# Shaping a nanobody against a Uma2 family endonuclease

The target is a bacterial Uma2 family endonuclease, possibly a single domain of it. Its site spans helices, strands and loops, mixing hydrophobic patches with exposed backbone and charged side chains.

Target sequence: MTAGELLTLPDDGLRRHELVRGELRQVSPVGRRHGEIAGRVFALLDPFLRRSGLGRVMVEVGFRLESDPDTVLGPDVAFLARERITEVGEEAFVVGPPELAVEVVSPGDTYNEVHEKALDWLAFGARLVWVVAPRRRTVTVYRASDDIVVLDAEATLDGGEVVPGWSVLVAELFE

Starting nanobody: EVQLVESGGGVVQPGGSLRLSCVASRIIVKDKNMAWYRQTPGNQRDWLATISRGGSKIYADSVKGRFTVSRDNAKNTVYLQMNSLRPEDTALYYCRDTYSNYWGQGTLVTVSS

This is the structural model for those sequences.
Amino acid sequence: MTAGELLTLPDDGLRRHELVRGELRQVSPVGRRHGEIAGRVFALLDPFLRRSGLGRVMVEVGFRLESDPDTVLGPDVAFLARERITEVGEEAFVVGPPELAVEVVSPGDTYNEVHEKALDWLAFGARLVWVVAPRRRTVTVYRASDDIVVLDAEATLDGGEVVPGWSVLVAELFE
Amino acid sequence: EVQLVESGGGVVQPGGSLRLSCVASRIIVKDKNMAWYRQTPGNQRDWLATISRGGSKIYADSVKGRFTVSRDNAKNTVYLQMNSLRPEDTALYYCRDTYSNYWGQGTLVTVSS
Repeated sequence: MTAGELLTLPDDGLRRHELVRGELRQVSPVGRRHGEIAGRVFALLDPFLRRSGLGRVMVEVGFRLESDPDTVLGPDVAFLARERITEVGEEAFVVGPPELAVEVVSPGDTYNEVHEKALDWLAFGARLVWVVAPRRRTVTVYRASDDIVVLDAEATLDGGEVVPGWSVLVAELFE
Repeated sequence: EVQLVESGGGVVQPGGSLRLSCVASRIIVKDKNMAWYRQTPGNQRDWLATISRGGSKIYADSVKGRFTVSRDNAKNTVYLQMNSLRPEDTALYYCRDTYSNYWGQGTLVTVSS
């Protein structure tokens, strides 16, 4: 299956789909807490991004990361730098990785599954990955395969070189 | 530690061509996802193209059809062939092993008449 075929799949209203090397995968709807946390991440980034003009934060966006066969993945929250944002193709999947990918952990996720997904975002060229764990009240920050830091609720999460000047207390993500 | 050296930049007229090289040491490029980025003053490094360890290639819309990423495993080198260059392609160009946080010095491309 191609990315073009995925984009035109009939919407049953219950499930999202991803592609991995041309193979269709179903993605279950998330629980309320997961959705609230993803929305909180968006809400903490968006006002800063509107003021700074550094780029845009988005949710529910597919990213085409490989071609022939195609891979299309959707992070819970993504940031695209200003340079990546064009007026053409607004209804299509984004080609290439986001600068920041954010994944919120759900109760059924294993550590291995979440870790591998974060590493996949790096492999496709994302510069920064946040793994937000609601139960543990932590954010794991991936900058490289050997640069992974766990932040607890008392720590500051910052955008580094990817979203320069932005920071929040990790606890704010979970309020 | 990874070392990456970009070269092949220079001054070129609009419509011209350049070939950038990225020579790697302490990694084997055939085993890595390698990507090209560019940066203009005051902006972030902007993703352009990735060549996966499996040989799959993907390009940003801004360069698709004009730029081609490739590698020569015998030389441990990644290339970016840039055709039909435009003034907006003026930037500092970097290659990267996508798993690392290492950035070389880059190579400057200037497209002006």

All structures and binding outcomes here come from computation rather than measurement. Numbering is sequential along each chain, and residues belong to the binder unless marked as the target's. Each mutant is made from and compared with the parent sequence, the best design so far.

## Mutant 1

Problem: Would binding be better or worse after isoleucine 58 to leucine, tyrosine 59 to phenylalanine, threonine 98 to aspartate and asparagine 101 to glutamine?

Solution: Far worse, by prediction. In the parent, CDR2's Ile58 rests against target Arg64, Leu65, Glu66 and Val95, while CDR3's Thr98 hydrogen-bonds to the backbone of target Leu122 and Ala123. The mutant has no reliable placement, leaving the cause uncertain.

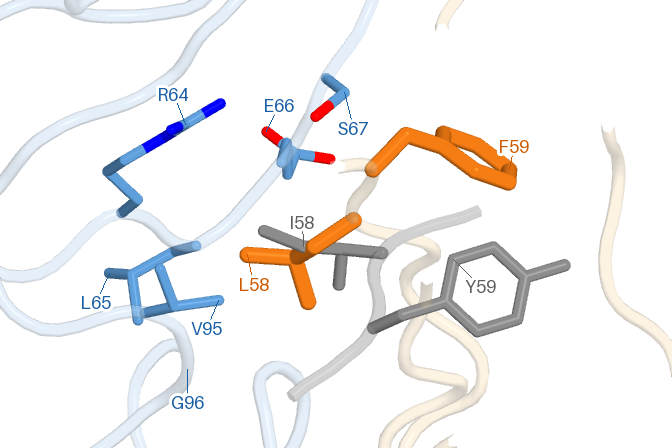
Isoleucine 58 to leucine and tyrosine 59 to phenylalanine (old gray, new orange), with target Leu65 and Val95 (blue). Here and below, any dashes link polar atoms that lie close in one sampled model; the text goes by what most predictions agree on, which may be fewer bonds.

## Mutant 2

Problem: Do serine 52 to glutamate, isoleucine 58 to leucine, tyrosine 59 to asparagine and arginine 96 to histidine make the nanobody bind less well?

Solution: Yes, predicted binding is far weaker, with no dependable pose. Histidine may miss Arg96's hydrogen bond to target Gly125's backbone, and Glu52 could repel target Glu66.

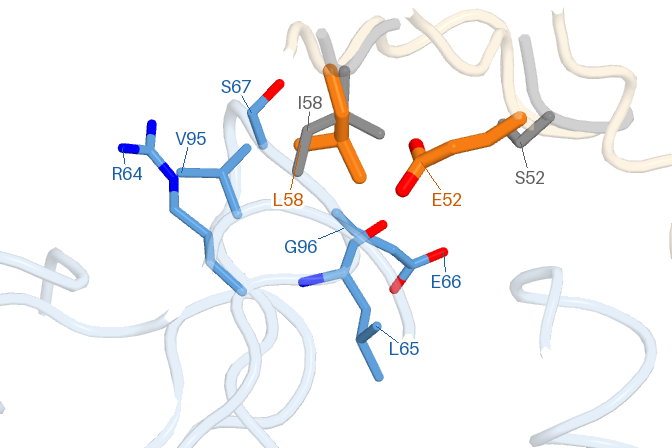
Isoleucine 58 to leucine and serine 52 to glutamate, with target Glu66 and Val95.

## Mutant 3

Problem: With lysine 30 to serine, asparagine 33 to tyrosine and lysine 57 to threonine, does the binder become less sticky?

Solution: No, it is predicted to become stickier, and all three substitutions enter the parent sequence. In CDR1, Tyr33 gives up asparagine's hydrogen bond to target Ala123's backbone but extends its packing to target Phe124. An aromatic ring plausibly suits this hydrophobic patch. Position 30 still lacks steady contact, and 57 still grazes target Ser67.

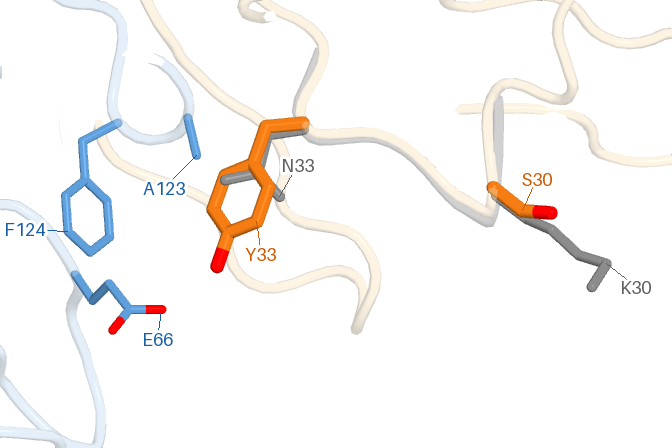
Asparagine 33 to tyrosine and lysine 30 to serine, with target Ala123 and Phe124.

## Mutant 4

Problem: How does binding shift with isoleucine 58 to lysine, threonine 98 to methionine and serine 100 to tryptophan?

Solution: Sharply downward in the prediction, with no convincing complex. Lys58 may bury a charge beside target Val95, and methionine lacks Thr98's hydrogen-bonding hydroxyl.

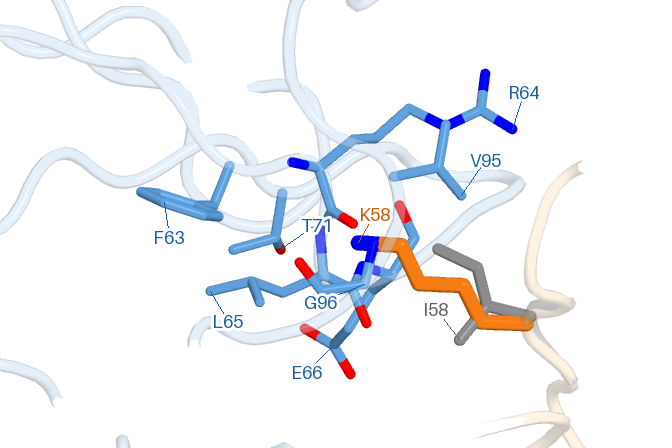
Isoleucine 58 to lysine, overlaid on the parent pose, with target Leu65 and Val95.

## Mutant 5

Problem: Do tyrosine 33 to tryptophan, serine 100 to aspartate and asparagine 101 to phenylalanine reduce affinity?

Solution: Yes, predicted affinity falls greatly, and the pose is unresolved. Phenylalanine cannot reproduce Asn101's hydrogen bond to target Asp147, and Trp33 may crowd target Phe124.

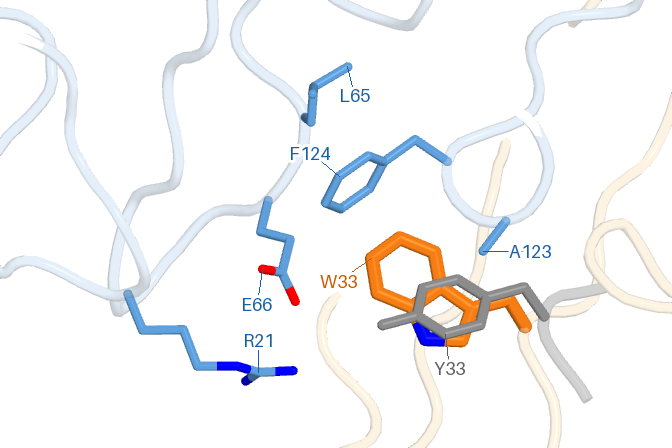
Tyrosine 33 to tryptophan, with target Ala123 and Phe124.

## Mutant 6

Problem: Will binding be worse with lysine 32 to arginine, serine 52 to threonine, glycine 54 to serine and threonine 98 to phenylalanine?

Solution: Yes, it is computed to be far worse, without a credible pose. Of these positions, only 98 steadily touches the target in the parent, so a bulky ring there is the likeliest cause.

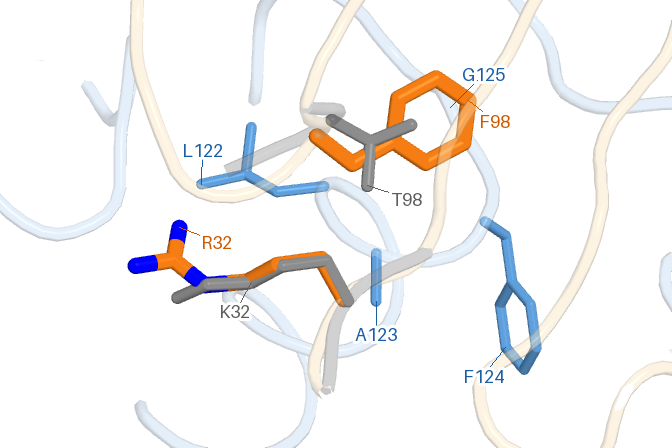
Threonine 98 to phenylalanine and lysine 32 to arginine, overlaid on the parent pose, with target Leu122 through Gly125.

## Mutant 7

Problem: Would binding be better or worse after tyrosine 33 to alanine, serine 56 to glycine and tyrosine 99 to serine?

Solution: Far worse, as modelled. In CDR3, Ser99 keeps the backbone hydrogen bond with target Ser145 but loses tyrosine's packing against target Leu119, Leu122 and Ala123. Ala33 merely brushes target Ala123, and Gly56 makes no lasting contact. Losing the rings probably uncovers too much hydrophobic surface.

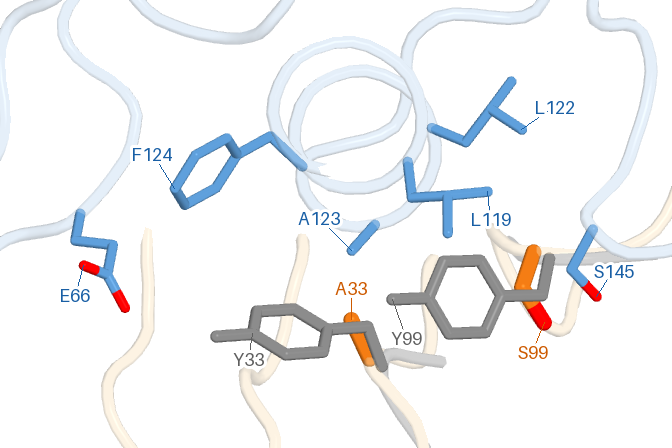
Tyrosine 99 to serine and tyrosine 33 to alanine, with target Leu119, Ala123 and Phe124.

## Mutant 8

Problem: Do tyrosine 33 to methionine, isoleucine 58 to serine, arginine 96 to glycine and threonine 98 to arginine make the nanobody bind less well?

Solution: Yes, less well by prediction. The binder sits differently: Ser58 moves to target Leu119, and Arg98 forms a salt bridge with target Glu116. These contacts apparently fail to replace Ile58's packing and Thr98's hydrogen bonds.

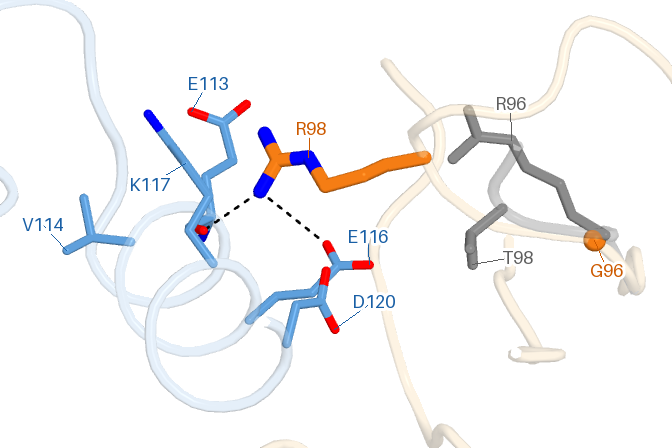
Threonine 98 to arginine and arginine 96 to glycine, parent overlaid on the mutant pose, with target Glu116.

## Mutant 9

Problem: With serine 52 to threonine, threonine 98 to glycine and serine 100 to threonine, does the binder become less sticky?

Solution: No, it is modelled as stickier and becomes the parent sequence. Thr52 and Tyr33 now lean on target Glu66, while Thr100 stays peripheral. Gly98 surrenders threonine's hydrogen bonds, so they appear dispensable here. The new packing or a more flexible loop may compensate.

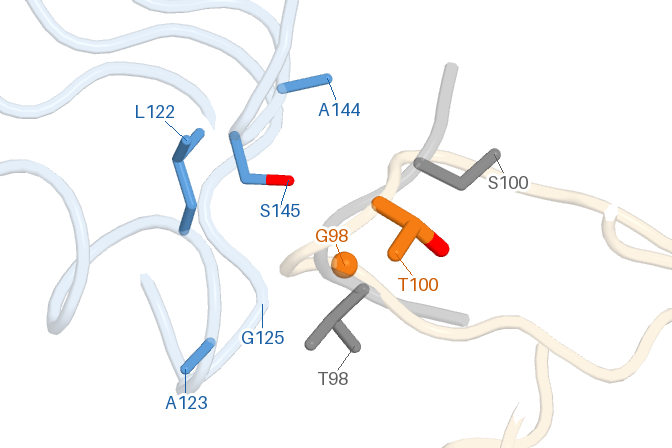
Threonine 98 to glycine and serine 100 to threonine, with target Leu122 and Ala144.

## Mutant 10

Problem: How does binding shift with serine 56 to threonine, tyrosine 59 to valine and arginine 96 to glycine?

Solution: Predicted binding drops steeply, and placement is uncertain. Glycine removes Arg96's hydrogen bonds to the backbone of target Gly125 and Ala126, probably an anchor. Branching at 56 may also disturb serine's bond to target Ser67's backbone.

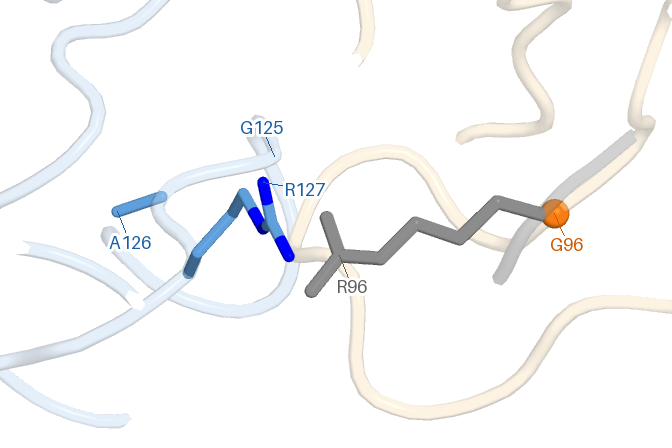
Arginine 96 to glycine, overlaid on the parent pose, with target Gly125 and Ala126.

## Mutant 11

Problem: Do serine 56 to histidine, isoleucine 58 to phenylalanine and asparagine 101 to glutamate reduce affinity?

Solution: Yes, computed affinity is much lower, with no trustworthy pose. The larger CDR2 side chains may crowd target Arg64 through Ser67, where Ser56 and Ile58 fit.

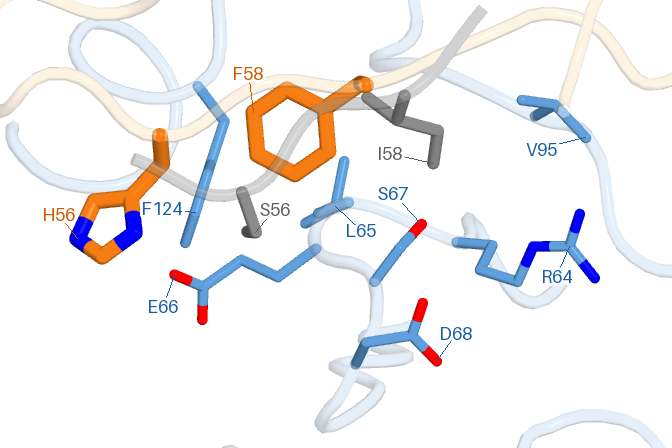
Isoleucine 58 to phenylalanine and serine 56 to histidine, with target Arg64 through Ser67.

## Mutant 12

Problem: Will binding be worse with aspartate 31 to glutamate, lysine 32 to arginine, arginine 53 to lysine and isoleucine 58 to leucine?

Solution: No, it is predicted to be better, and all four join the parent sequence. Only position 58 steadily touches the target: leucine releases target Arg64 but keeps target Leu65, Glu66 and Val95. Elsewhere, Gln44 gains a hydrogen bond to target Glu161's backbone, and Asp61 to target Thr86, suggesting a subtle resettling. Leu58 also appears in mutants 1 and 2, so their losses probably reflect its context.

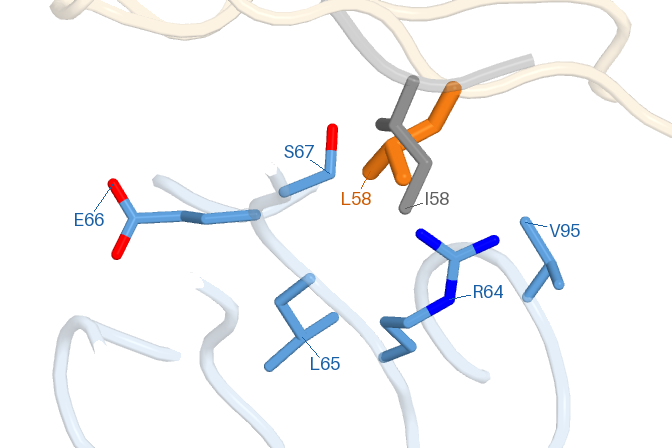
Isoleucine 58 to leucine, with target Leu65, Glu66 and Val95.

## Mutant 13

Problem: Would binding be better or worse after threonine 57 to glutamine, tyrosine 59 to methionine, arginine 96 to tyrosine and asparagine 101 to leucine?

Solution: Far worse, by prediction, with no settled pose. Tyrosine probably cannot mimic Arg96's hydrogen bonding to target Gly125 and Ala126.

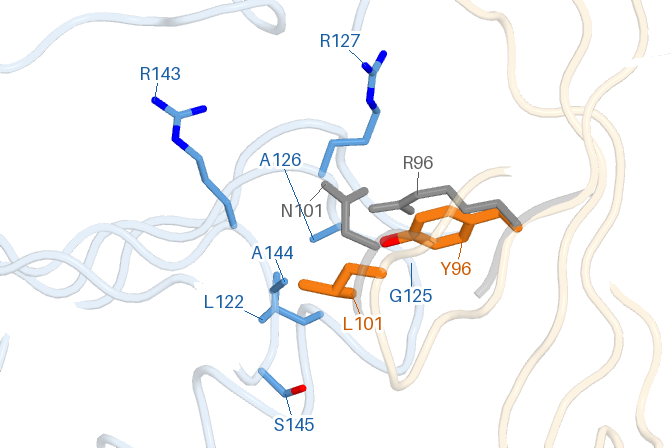
Asparagine 101 to leucine and arginine 96 to tyrosine, overlaid on the parent pose, with target Gly125 and Ala144.

## Mutant 14

Problem: Do serine 56 to lysine, arginine 96 to proline and glycine 98 to serine make the nanobody bind less well?

Solution: Yes, far less well as modelled. Lys56 touches target Ser67 and Asp68 without serine's hydrogen bond, and Pro96 loses arginine's contacts. Ser98's packing against target Gly125 apparently cannot compensate.

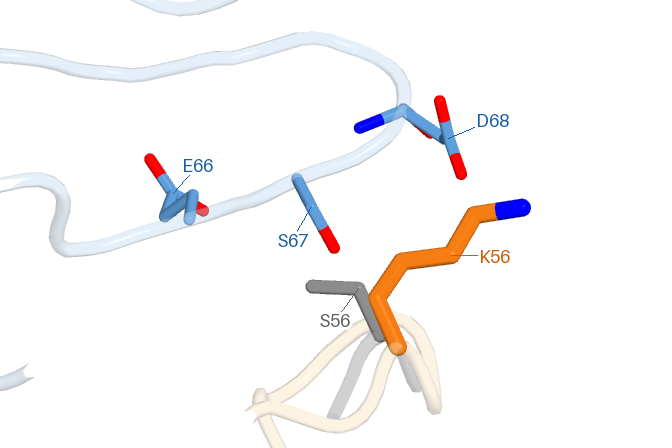
Serine 56 to lysine, with target Ser67 and Asp68.

## Mutant 15

Problem: With serine 56 to threonine, leucine 58 to asparagine and glycine 98 to leucine, does the binder become less sticky?

Solution: Yes, much less sticky by prediction, and it cannot be placed reliably. Polar Asn58 may suit target Leu65 and Val95 poorly, while Leu98 could crowd target Leu122.

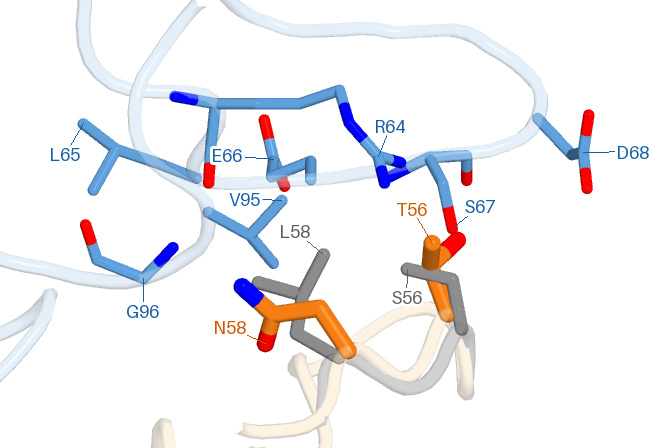
Leucine 58 to asparagine and serine 56 to threonine, overlaid on the parent pose, with target Ser67 and Val95.

## Mutant 16

Problem: How does binding shift with threonine 57 to serine, leucine 58 to asparagine and tyrosine 99 to arginine?

Solution: Far downward, as computed. Yet Asn58 gains hydrogen bonds to target Arg64, Leu65 and Ser67, and Arg99 adds a salt bridge with target Asp120. These gains do not explain the result. The cost of burying polar groups, plus hydrogen bonds lost at Gln44 and Asp61, may outweigh them.

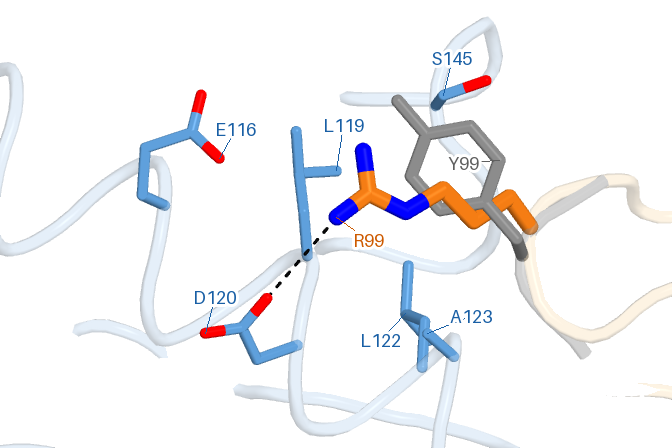
Tyrosine 99 to arginine, with target Leu119 and Asp120.

## Mutant 17

Problem: Do threonine 52 to lysine, serine 56 to threonine and threonine 100 to serine reduce affinity?

Solution: Yes, predicted affinity plunges, with no clear pose. Although lysine could attract target Glu66, it may fit worse than compact Thr52. Thr56, shared with mutants 10 and 15, is also suspect.

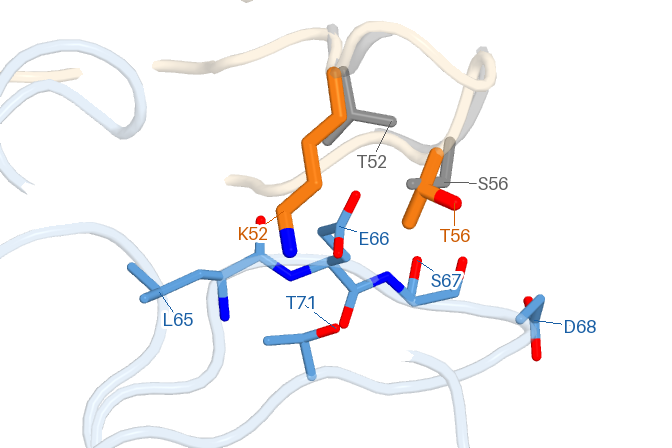
Threonine 52 to lysine and serine 56 to threonine, overlaid on the parent pose, with target Glu66 and Ser67.

## Mutant 18

Problem: Will binding be worse with serine 56 to leucine, threonine 57 to asparagine, glycine 98 to methionine and asparagine 101 to tryptophan?

Solution: Yes, it is expected to be far worse, and no firm pose emerges. Leu56 lacks serine's hydroxyl, while Met98 and Trp101 may overfill the space beside target Leu122 and Ala144.

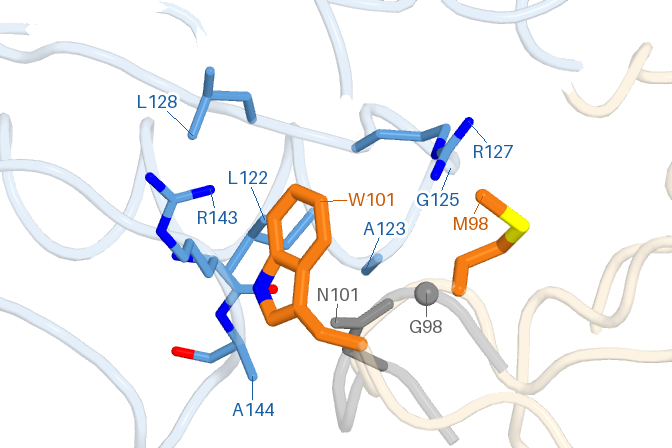
Asparagine 101 to tryptophan and glycine 98 to methionine, overlaid on the parent pose, with target Leu122 and Ala144.

## What this target wants

Mutant 12, which inherits the substitutions of mutants 3 and 9, is the best design, predicted to bind far better than the start through a confidently modelled interface.

Final sequence: EVQLVESGGGVVQPGGSLRLSCVASRIIVSERYMAWYRQTPGNQRDWLATITKGGSTLYADSVKGRFTVSRDNAKNTVYLQMNSLRPEDTALYYCRDGYTNYWGQGTLVTVSS

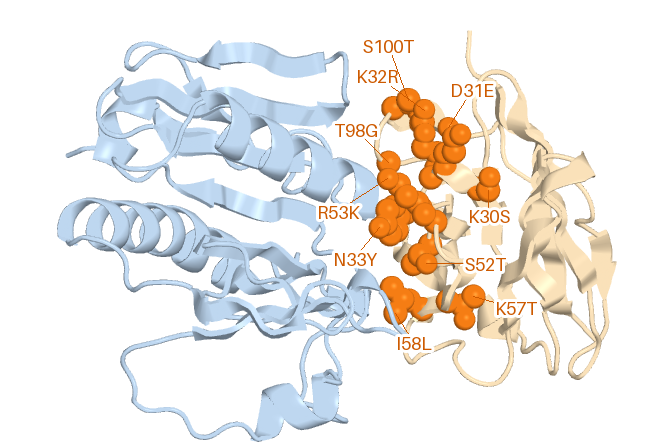
The final complex, target pale blue and binder pale orange, with side chains that differ from the start as orange spheres.

The predictions favor tyrosines at 33 and 99 over the hydrophobic patch around target Ala123, aliphatic leucine or isoleucine at 58 against target Val95, and compact Thr52 beside target Glu66. They also favor hydrogen bonds to the target's backbone from small Ser56 and long Arg96. Framework Tyr37 and Gln44 add similar bonds, while Trp47 covers target Val95 through Pro97.

They disfavor bulk or charge at 98 and 101, polar or aromatic residues at 58, and replacing Ser56, Arg96 or Tyr99. Because substitutions always come in groups, each preference remains an inference.